# Reading the interface of a minibinder for a DUF370 protein

The starting design is a 70-residue minibinder, modelled with its third strand paired alongside a strand of the target, a DUF370 domain-containing protein from Tissierella. All structures and effects here come from computation, and none from experiment.

Target: MIIHIGDNNYIFEKDIIAILDKKAAEGTKKTREFISKIIEDNCLIGNLDLNTKSYIIVSDNDKTMVYTSNISSKALANRNNYE

Starting design: MSPAERARLIALQTIAFLENRLGLDPNFGKDIDAVVKVGGDNIKAFVEQDGRSAYFGVNEKELKEFVAAQ

The two are predicted to dock like this:
């Protein structure tokens, strides 16, 4: 199943590891370091700005990638209720 | 097990999974009075902290495999 995460980005649900609320993610050192590492490795897909509400962590052929979305983690999770 | 106790267990398992799988330290381990919402065929553990929503969706298959390996 494919999930629309905004900005014409579509992700296979099976590839999603986790969806994080951005404010919650910024609240812990290990999570901030994880995101910083993803950025350093050029594995962040999308814009990271004041409008960003969530991170979608995916596995792509054993490679961890992170998408940004302006859609909240709660809203993204509820999009799969219509399967 | 009550629905509240089940929700708390799933939230704790989700925290442990995120730490093990991704090395994360989600900011909800202190006050686990979590409300876990499950949508569709996947378990999506959502945790609220201190009256604010700190929602985490996780892959049901990976979570189940992690729990079974414990």
């Amino acid at each position: 199943m494919i999930i629309h995460i905004g900005d014409n980005n579509y992700i296979f649900e099976k590839d999603i590891i986790a969806i994080l609320d951005k404010k919650a993610a910024e609240g812990t050192k290990k999570t901030r370091e994880f995101i910083s590492k993803i950025i350093e490795d050029n594995c962040l897909i999308g814009n990271l700005d004041l409008n960003t509400k969530s991170y979608i962590i995916v596995s792509d052929n054993d490679k961890t990638m992170v998408y940004t979305s302006n859609i909240s983690s709660k809203a993204l999770a509820n999009r799969n209720n219509y399967e | 097990m009550s629905p509240a106790e089940r929700a708390r267990l799933i939230a704790l398992q989700t925290i442990a999974f995120l730490e093990n799988r991704l090395g994360l330290d989600p900011n909800f381990g202190k006050d686990i009075d979590a409300v876990v919402k499950v949508g569709g065929d996947n378990i999506k553990a959502f945790v609220e902290q201190d009256g604010r929503s700190a929602y985490f969706g996780v892959n049901e298959k990976e979570l189940k495999e992690f729990v079974a390996a414990q």

Binder Y55, G57 and N59 form backbone hydrogen bonds with target D21, I19 and I17, respectively. The binder's first helix and the loop after it cover target I17, L20, F34 and I57, while its second strand reaches target E13 and A77.

## R21->Q + N59->V

Binder R21, in the first helix, rests against target I17. Binder N59, in the third strand, hydrogen bonds to the backbone of target K14, I16 and I17. What happens when they become glutamine and valine?

Result: The pair is expected to hurt badly, and no reliable pose emerges. Valine cannot make asparagine's side-chain hydrogen bonds, a plausible cause, though either mutation could be responsible.

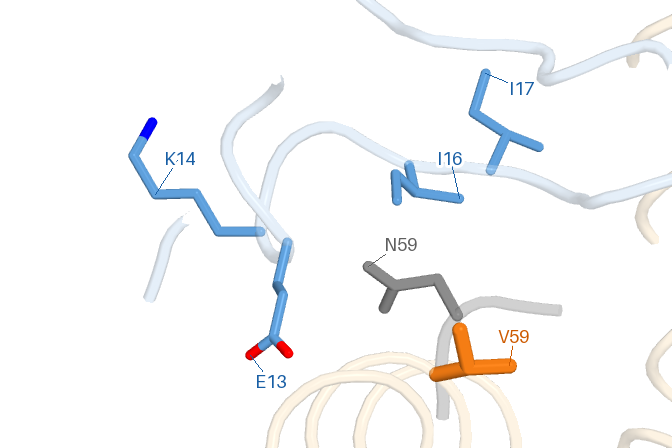
N59->V near target E13, K14, I16 and I17, with the old side chain gray, the new one orange and target residues blue. The close-ups each come from a single predicted structure, whose polar contacts are dashed; the discussion ignores those that don't recur across predictions.

## V58->I

Binder V58, in the third strand, only grazes target I17 and A18. How does isoleucine, one carbon larger, fare?

Result: This mutation is expected to hurt. The binder's placement becomes uncertain, so crowding beside the paired strands is only a possible explanation.

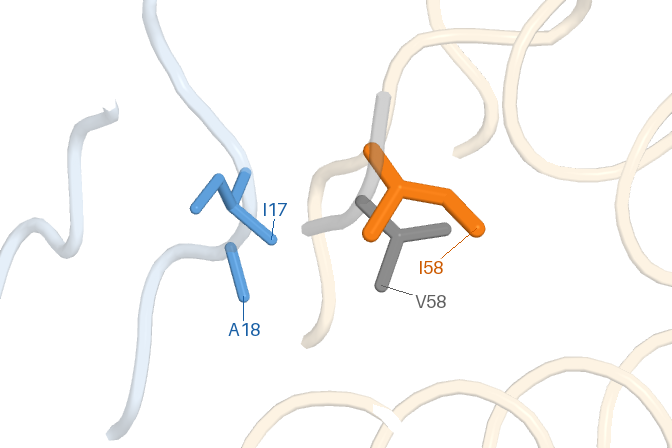
V58->I laid onto the earlier pose, beside target I17 and A18.

## V58->Y

What if the same binder valine, at the edge of target I17 and A18, becomes an aromatic tyrosine?

Result: Tyrosine is expected to hurt severely, again leaving no dependable pose. The larger replacement does worse than the smaller, suggesting limited room here.

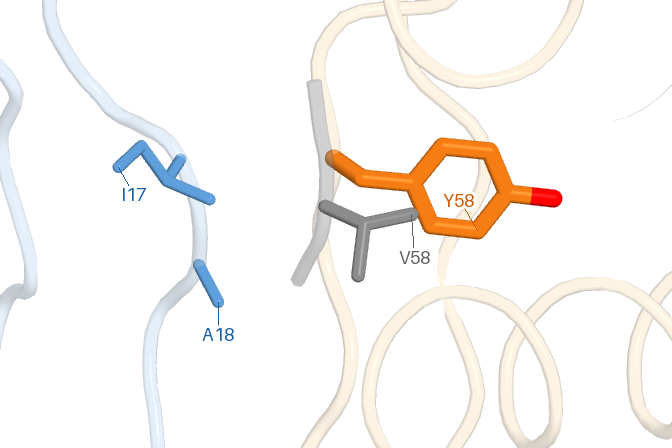
V58->Y laid onto the earlier pose, beside target I17 and A18.

## G57->I

Binder G57, in the third strand, pairs with the backbone of target I19. What follows from giving it an isoleucine side chain?

Result: The mutation is expected to help greatly, and this mutant becomes the current lead. The strand pairing slides by two residues: binder I57 pairs with target I17 and packs against target I16, while binder Y55 moves from target D21 to I19. Binder L18 replaces F17 against target I17, and binder K44 gains a salt bridge to target E13. Isoleucine favors strands and offers a hydrophobic surface, which probably stabilizes the new alignment.

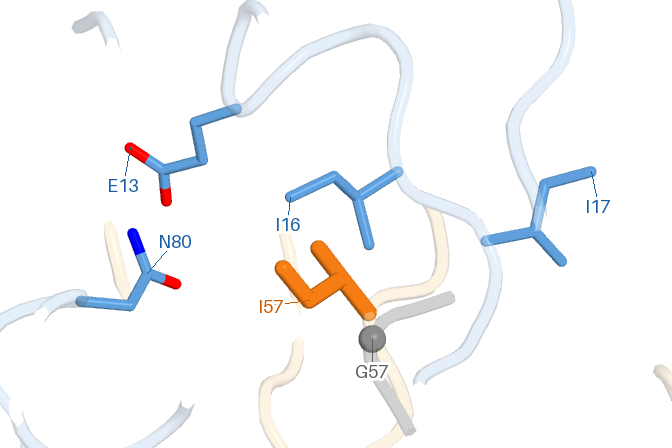
G57->I with the old binder laid onto the new pose, near target E13, I16, I17 and N80.

## V36->M

In the current lead's first strand, V36 lightly brushes target Y82. What does a longer, flexible methionine do?

Result: It is expected to hurt considerably. Binder M36 finds no lasting partner on the target, and the pose shifts. A salt bridge forms between binder E19 and target K30, but the one to target E13 goes, as does binder L18's contact with target I17. Valine may matter mainly for supporting the binder's fold.

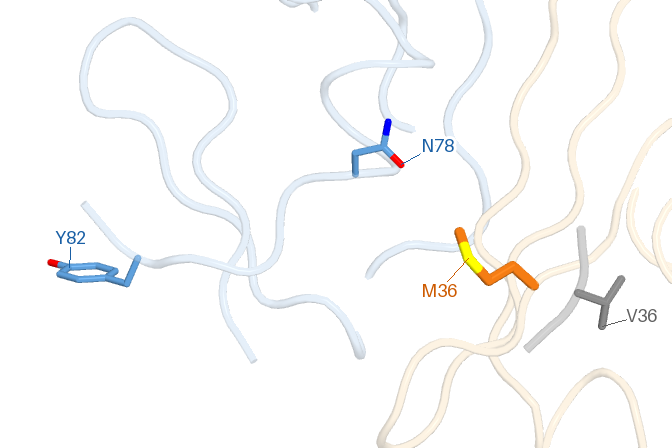
V36->M with target N78 and Y82.

## Y55->I + F56->Y

In the third strand, binder Y55 pairs with target I19, lies against A77, N80 and Y82, and hydrogen bonds to N80. Binder F56 covers target A18 and L20. How do isoleucine and tyrosine compare?

Result: Together they are expected to hurt greatly. The binder moves, leaving its I55 against target S73 and K74 and its Y56 against target L20. Losing the ring at 55 or adding a hydroxyl to a hydrophobic contact at 56 could each be costly.

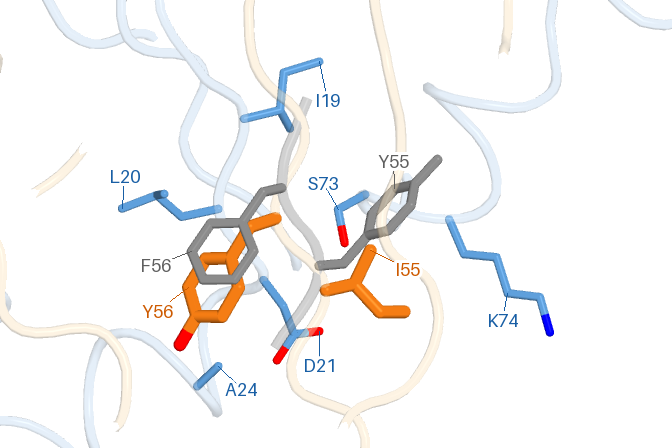
Y55->I + F56->Y with the old binder laid onto the new pose, near target I19, L20, S73 and K74.

## P26->K + A54->T

Binder P26, in the loop, skims target L20, A24 and T31, and binder A54, in the third strand, sits against target L20. What comes of lysine at 26 with threonine at 54?

Result: This combination is expected to hurt sharply, and the mutant cannot be placed with confidence. Both side chains grow near target L20, so crowding is conceivable, but their effects cannot be separated.

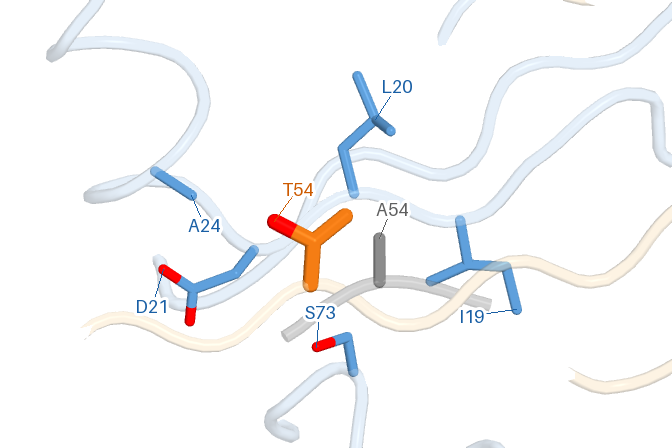
A54->T among target I19, L20, D21, A24 and S73.

## N27->T

The binder's loop residue N27 leans on target T28. Does a branched threonine change anything?

Result: Threonine is expected to hurt. It still touches target T28, and adds packing with target A24 and a hydrogen bond to that residue's backbone. These contacts do not explain the decline.

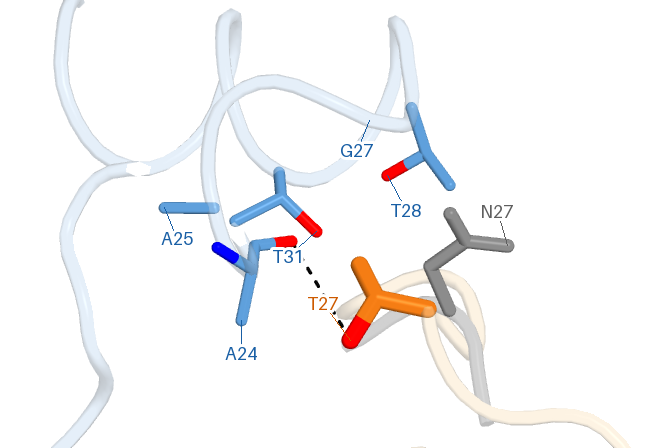
N27->T beside target A24, G27 and T28.

## D25->H

Binder D25, also in the loop, hydrogen bonds through its backbone to target T28 and T31 and lies against T28 and K30. What if histidine replaces this acid?

Result: Little difference is expected, and the current lead stays. Binder H25 keeps the backbone bonds and the contact with target K30, suggesting that a negative charge is not essential here.

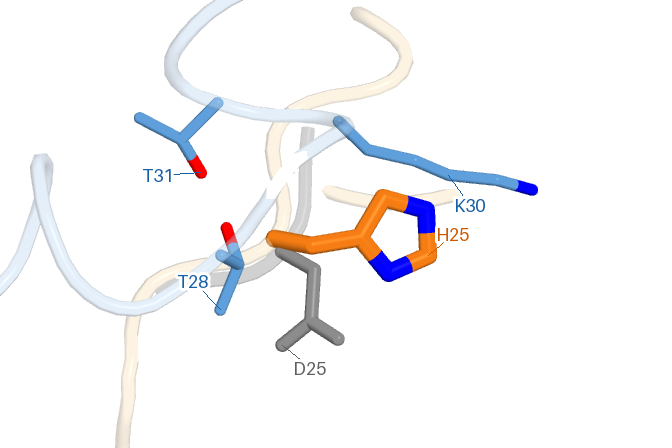
D25->H beside target T28, K30 and T31.

## V36->F + A45->S

Binder V36 and A45, in the first and second strands, make only glancing contact with target Y82. How does the design respond to phenylalanine and serine?

Result: The mutations are expected to hurt substantially. Neither new residue holds a contact with the target, and the pose shifts, with binder I57 pairing with target I19 as glycine does in the starting design. Disturbed packing within the binder would fit both this mutant and V36->M, although serine may contribute.

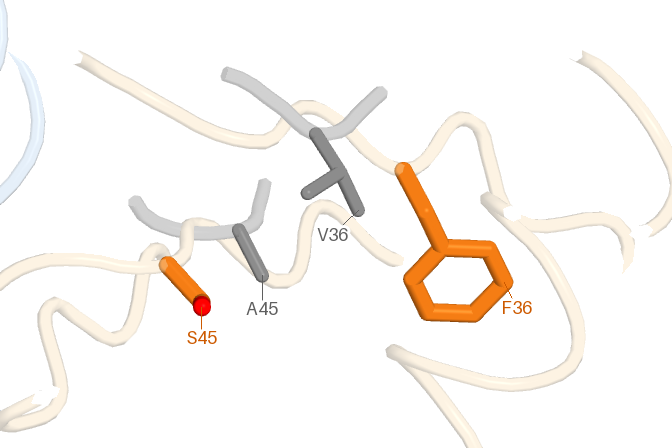
V36->F + A45->S with the old binder laid onto the new pose and no target residue close enough to draw.

## D25->E + K44->R

Binder D25 sits against target T28 and K30, while K44, in the binder's second strand, forms a salt bridge with target E13 and touches Y82. What do glutamate and arginine, larger residues with the same charges, bring?

Result: The pair is expected to help, and both mutations enter the current lead. Binder E25 keeps the old contacts and R44 keeps the salt bridge. Binder P26 now settles against target L20, and binder N27 gains a backbone hydrogen bond with target A24. A better-seated loop may account for the gain, but neither mutation can be credited alone.

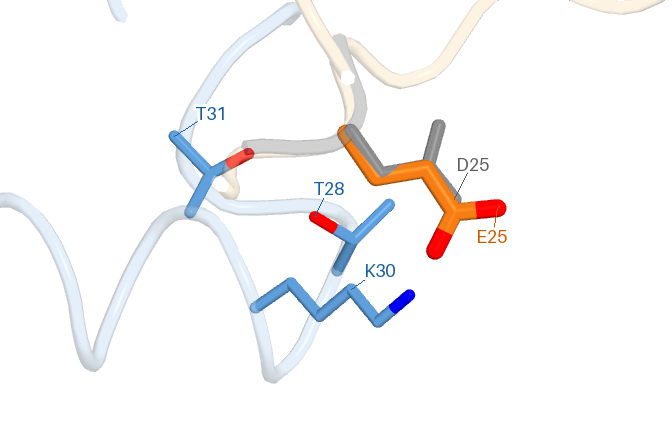
D25->E beside target T28, K30 and T31.

## L24->I

In the binder's loop, L24 nestles against target T31 and F34. Does it matter if isoleucine moves the branch closer to the backbone?

Result: The swap is expected neither to help nor to hurt, so the current lead keeps leucine. Binder I24 loses target T31 but retains F34, which appears to be enough.

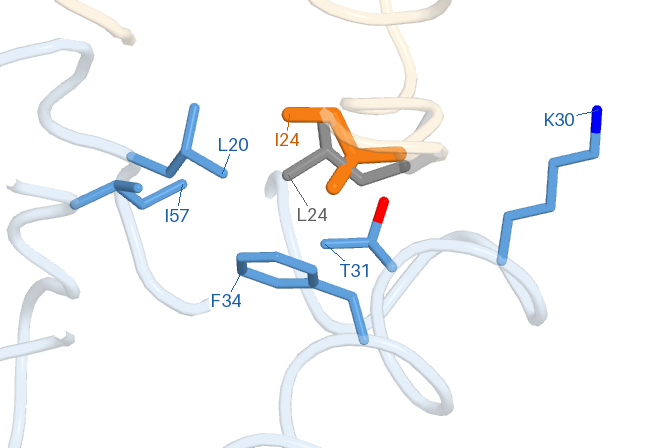
L24->I near target L20, T31, F34 and I57.

## L24->V + F56->H

Binder L24 contacts target T31 and F34, and binder F56 lies over target A18 and L20. What happens with a shorter valine in the loop and a polar histidine in the strand?

Result: These mutations are expected to hurt a great deal. Binder V24 still reaches target F34, but H56 makes only faint contact with target I17, A18 and L20, and binder L18 leaves target I17. Weaker hydrophobic cover at 56 is a likely cause, though valine may share the blame.

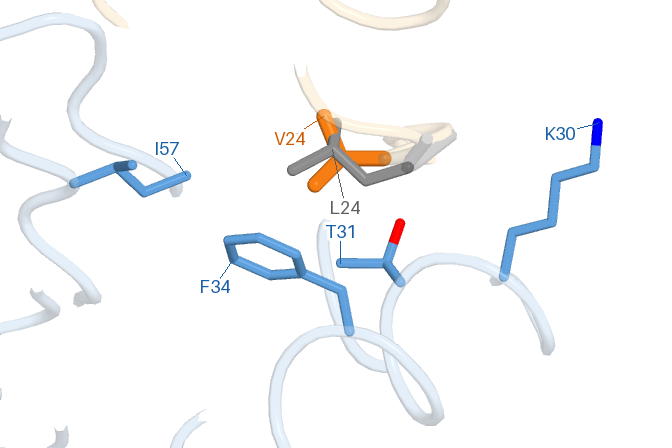
L24->V near target K30, T31, F34 and I57.

## L24->I + P26->V

Binder L24 meets target T31 and F34, and binder P26 rests on target L20. How does the loop take isoleucine at 24 with valine at 26?

Result: No appreciable change is expected, and the current lead stands. Both positions keep their partners, although binder N27 loses target G27. Proline's ring seems dispensable when a similarly compact side chain replaces it.

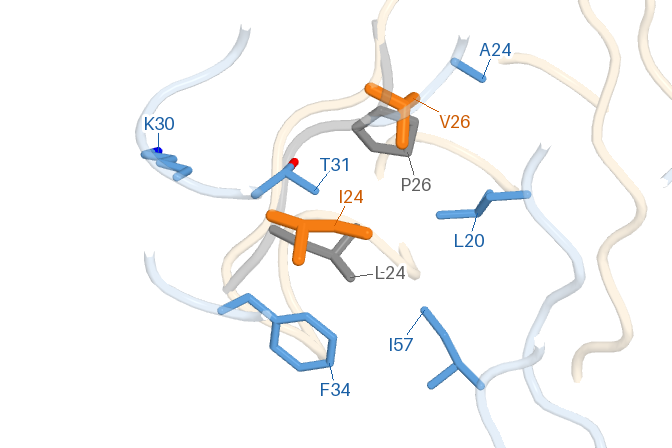
L24->I + P26->V near target L20, A24, T31 and F34.

## L24->I + E25->Q

Binder L24 touches target T31 and F34, and binder E25 lies against target T28 and K30. What if isoleucine at 24 comes with an uncharged glutamine at 25?

Result: This pairing is expected to help, making the mutant the current lead. Binder I24 touches target F34, and Q25 preserves the packing and the backbone bonds to target T28 and T31. Since L24->I alone is neutral, glutamine probably supplies the gain, perhaps in concert with isoleucine. The contacts do not reveal why.

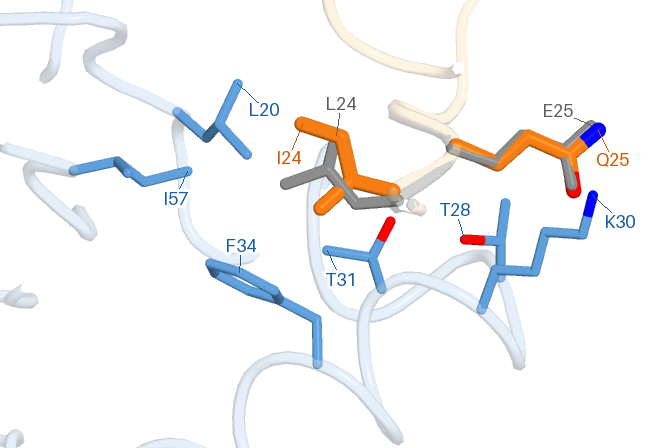
L24->I + E25->Q near target T28, K30, T31 and F34.

## P26->L

Binder P26 still sits against target L20. What does leucine do at this loop position?

Result: Leucine is expected to hurt, so proline stays. The contact with target L20 persists, and binder L22 and I24 even gain contacts with target F34 and T31, respectively. Given that valine is tolerated, a longer side chain may strain the loop, which would also fit the mutant carrying lysine here.

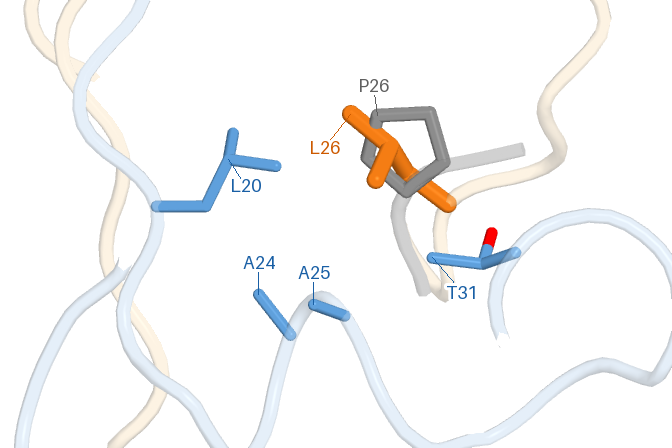
P26->L near target L20, A24, A25 and T31.

## What this target wants from a binder

The best design overall carries L24->I + D25->Q + K44->R + G57->I. Together these are expected to help greatly relative to the start, and the interface is confidently predicted.

Final design: MSPAERARLIALQTIAFLENRLGIQPNFGKDIDAVVKVGGDNIRAFVEQDGRSAYFIVNEKELKEFVAAQ

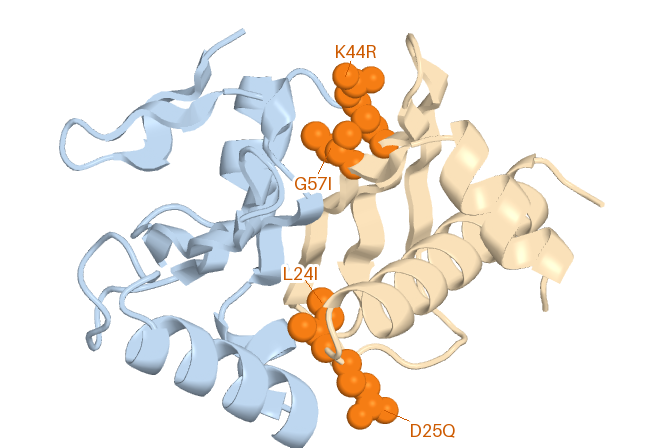
The whole final complex, with the target pale blue, the binder pale orange and side chains that differ from the start as orange spheres.

The predictions favor a binder strand whose S53, Y55 and I57 pair with target D21, I19 and I17. Isoleucine suits binder position 57, against target I16. Paired mutations suggest keeping binder A54 small, Y55 aromatic and able to hydrogen bond to target N80, and F56 hydrophobic over target A18 and L20.

In the binder's loop, they favor leucine or isoleucine at 24 against target F34, glutamine at 25 with its backbone bonded to target T28 and T31, compact proline or valine at 26, and asparagine at 27. Binder R44 and E48 complement the charges of target E13 and K74.

They disfavor longer side chains at binder 26 and 36 and threonine at 27. In the starting alignment, they also disfavor enlarging binder V58 or combining R21->Q + N59->V. Above all, they favor preserving the final strand pairing and the loop's fit over simply adding contacts.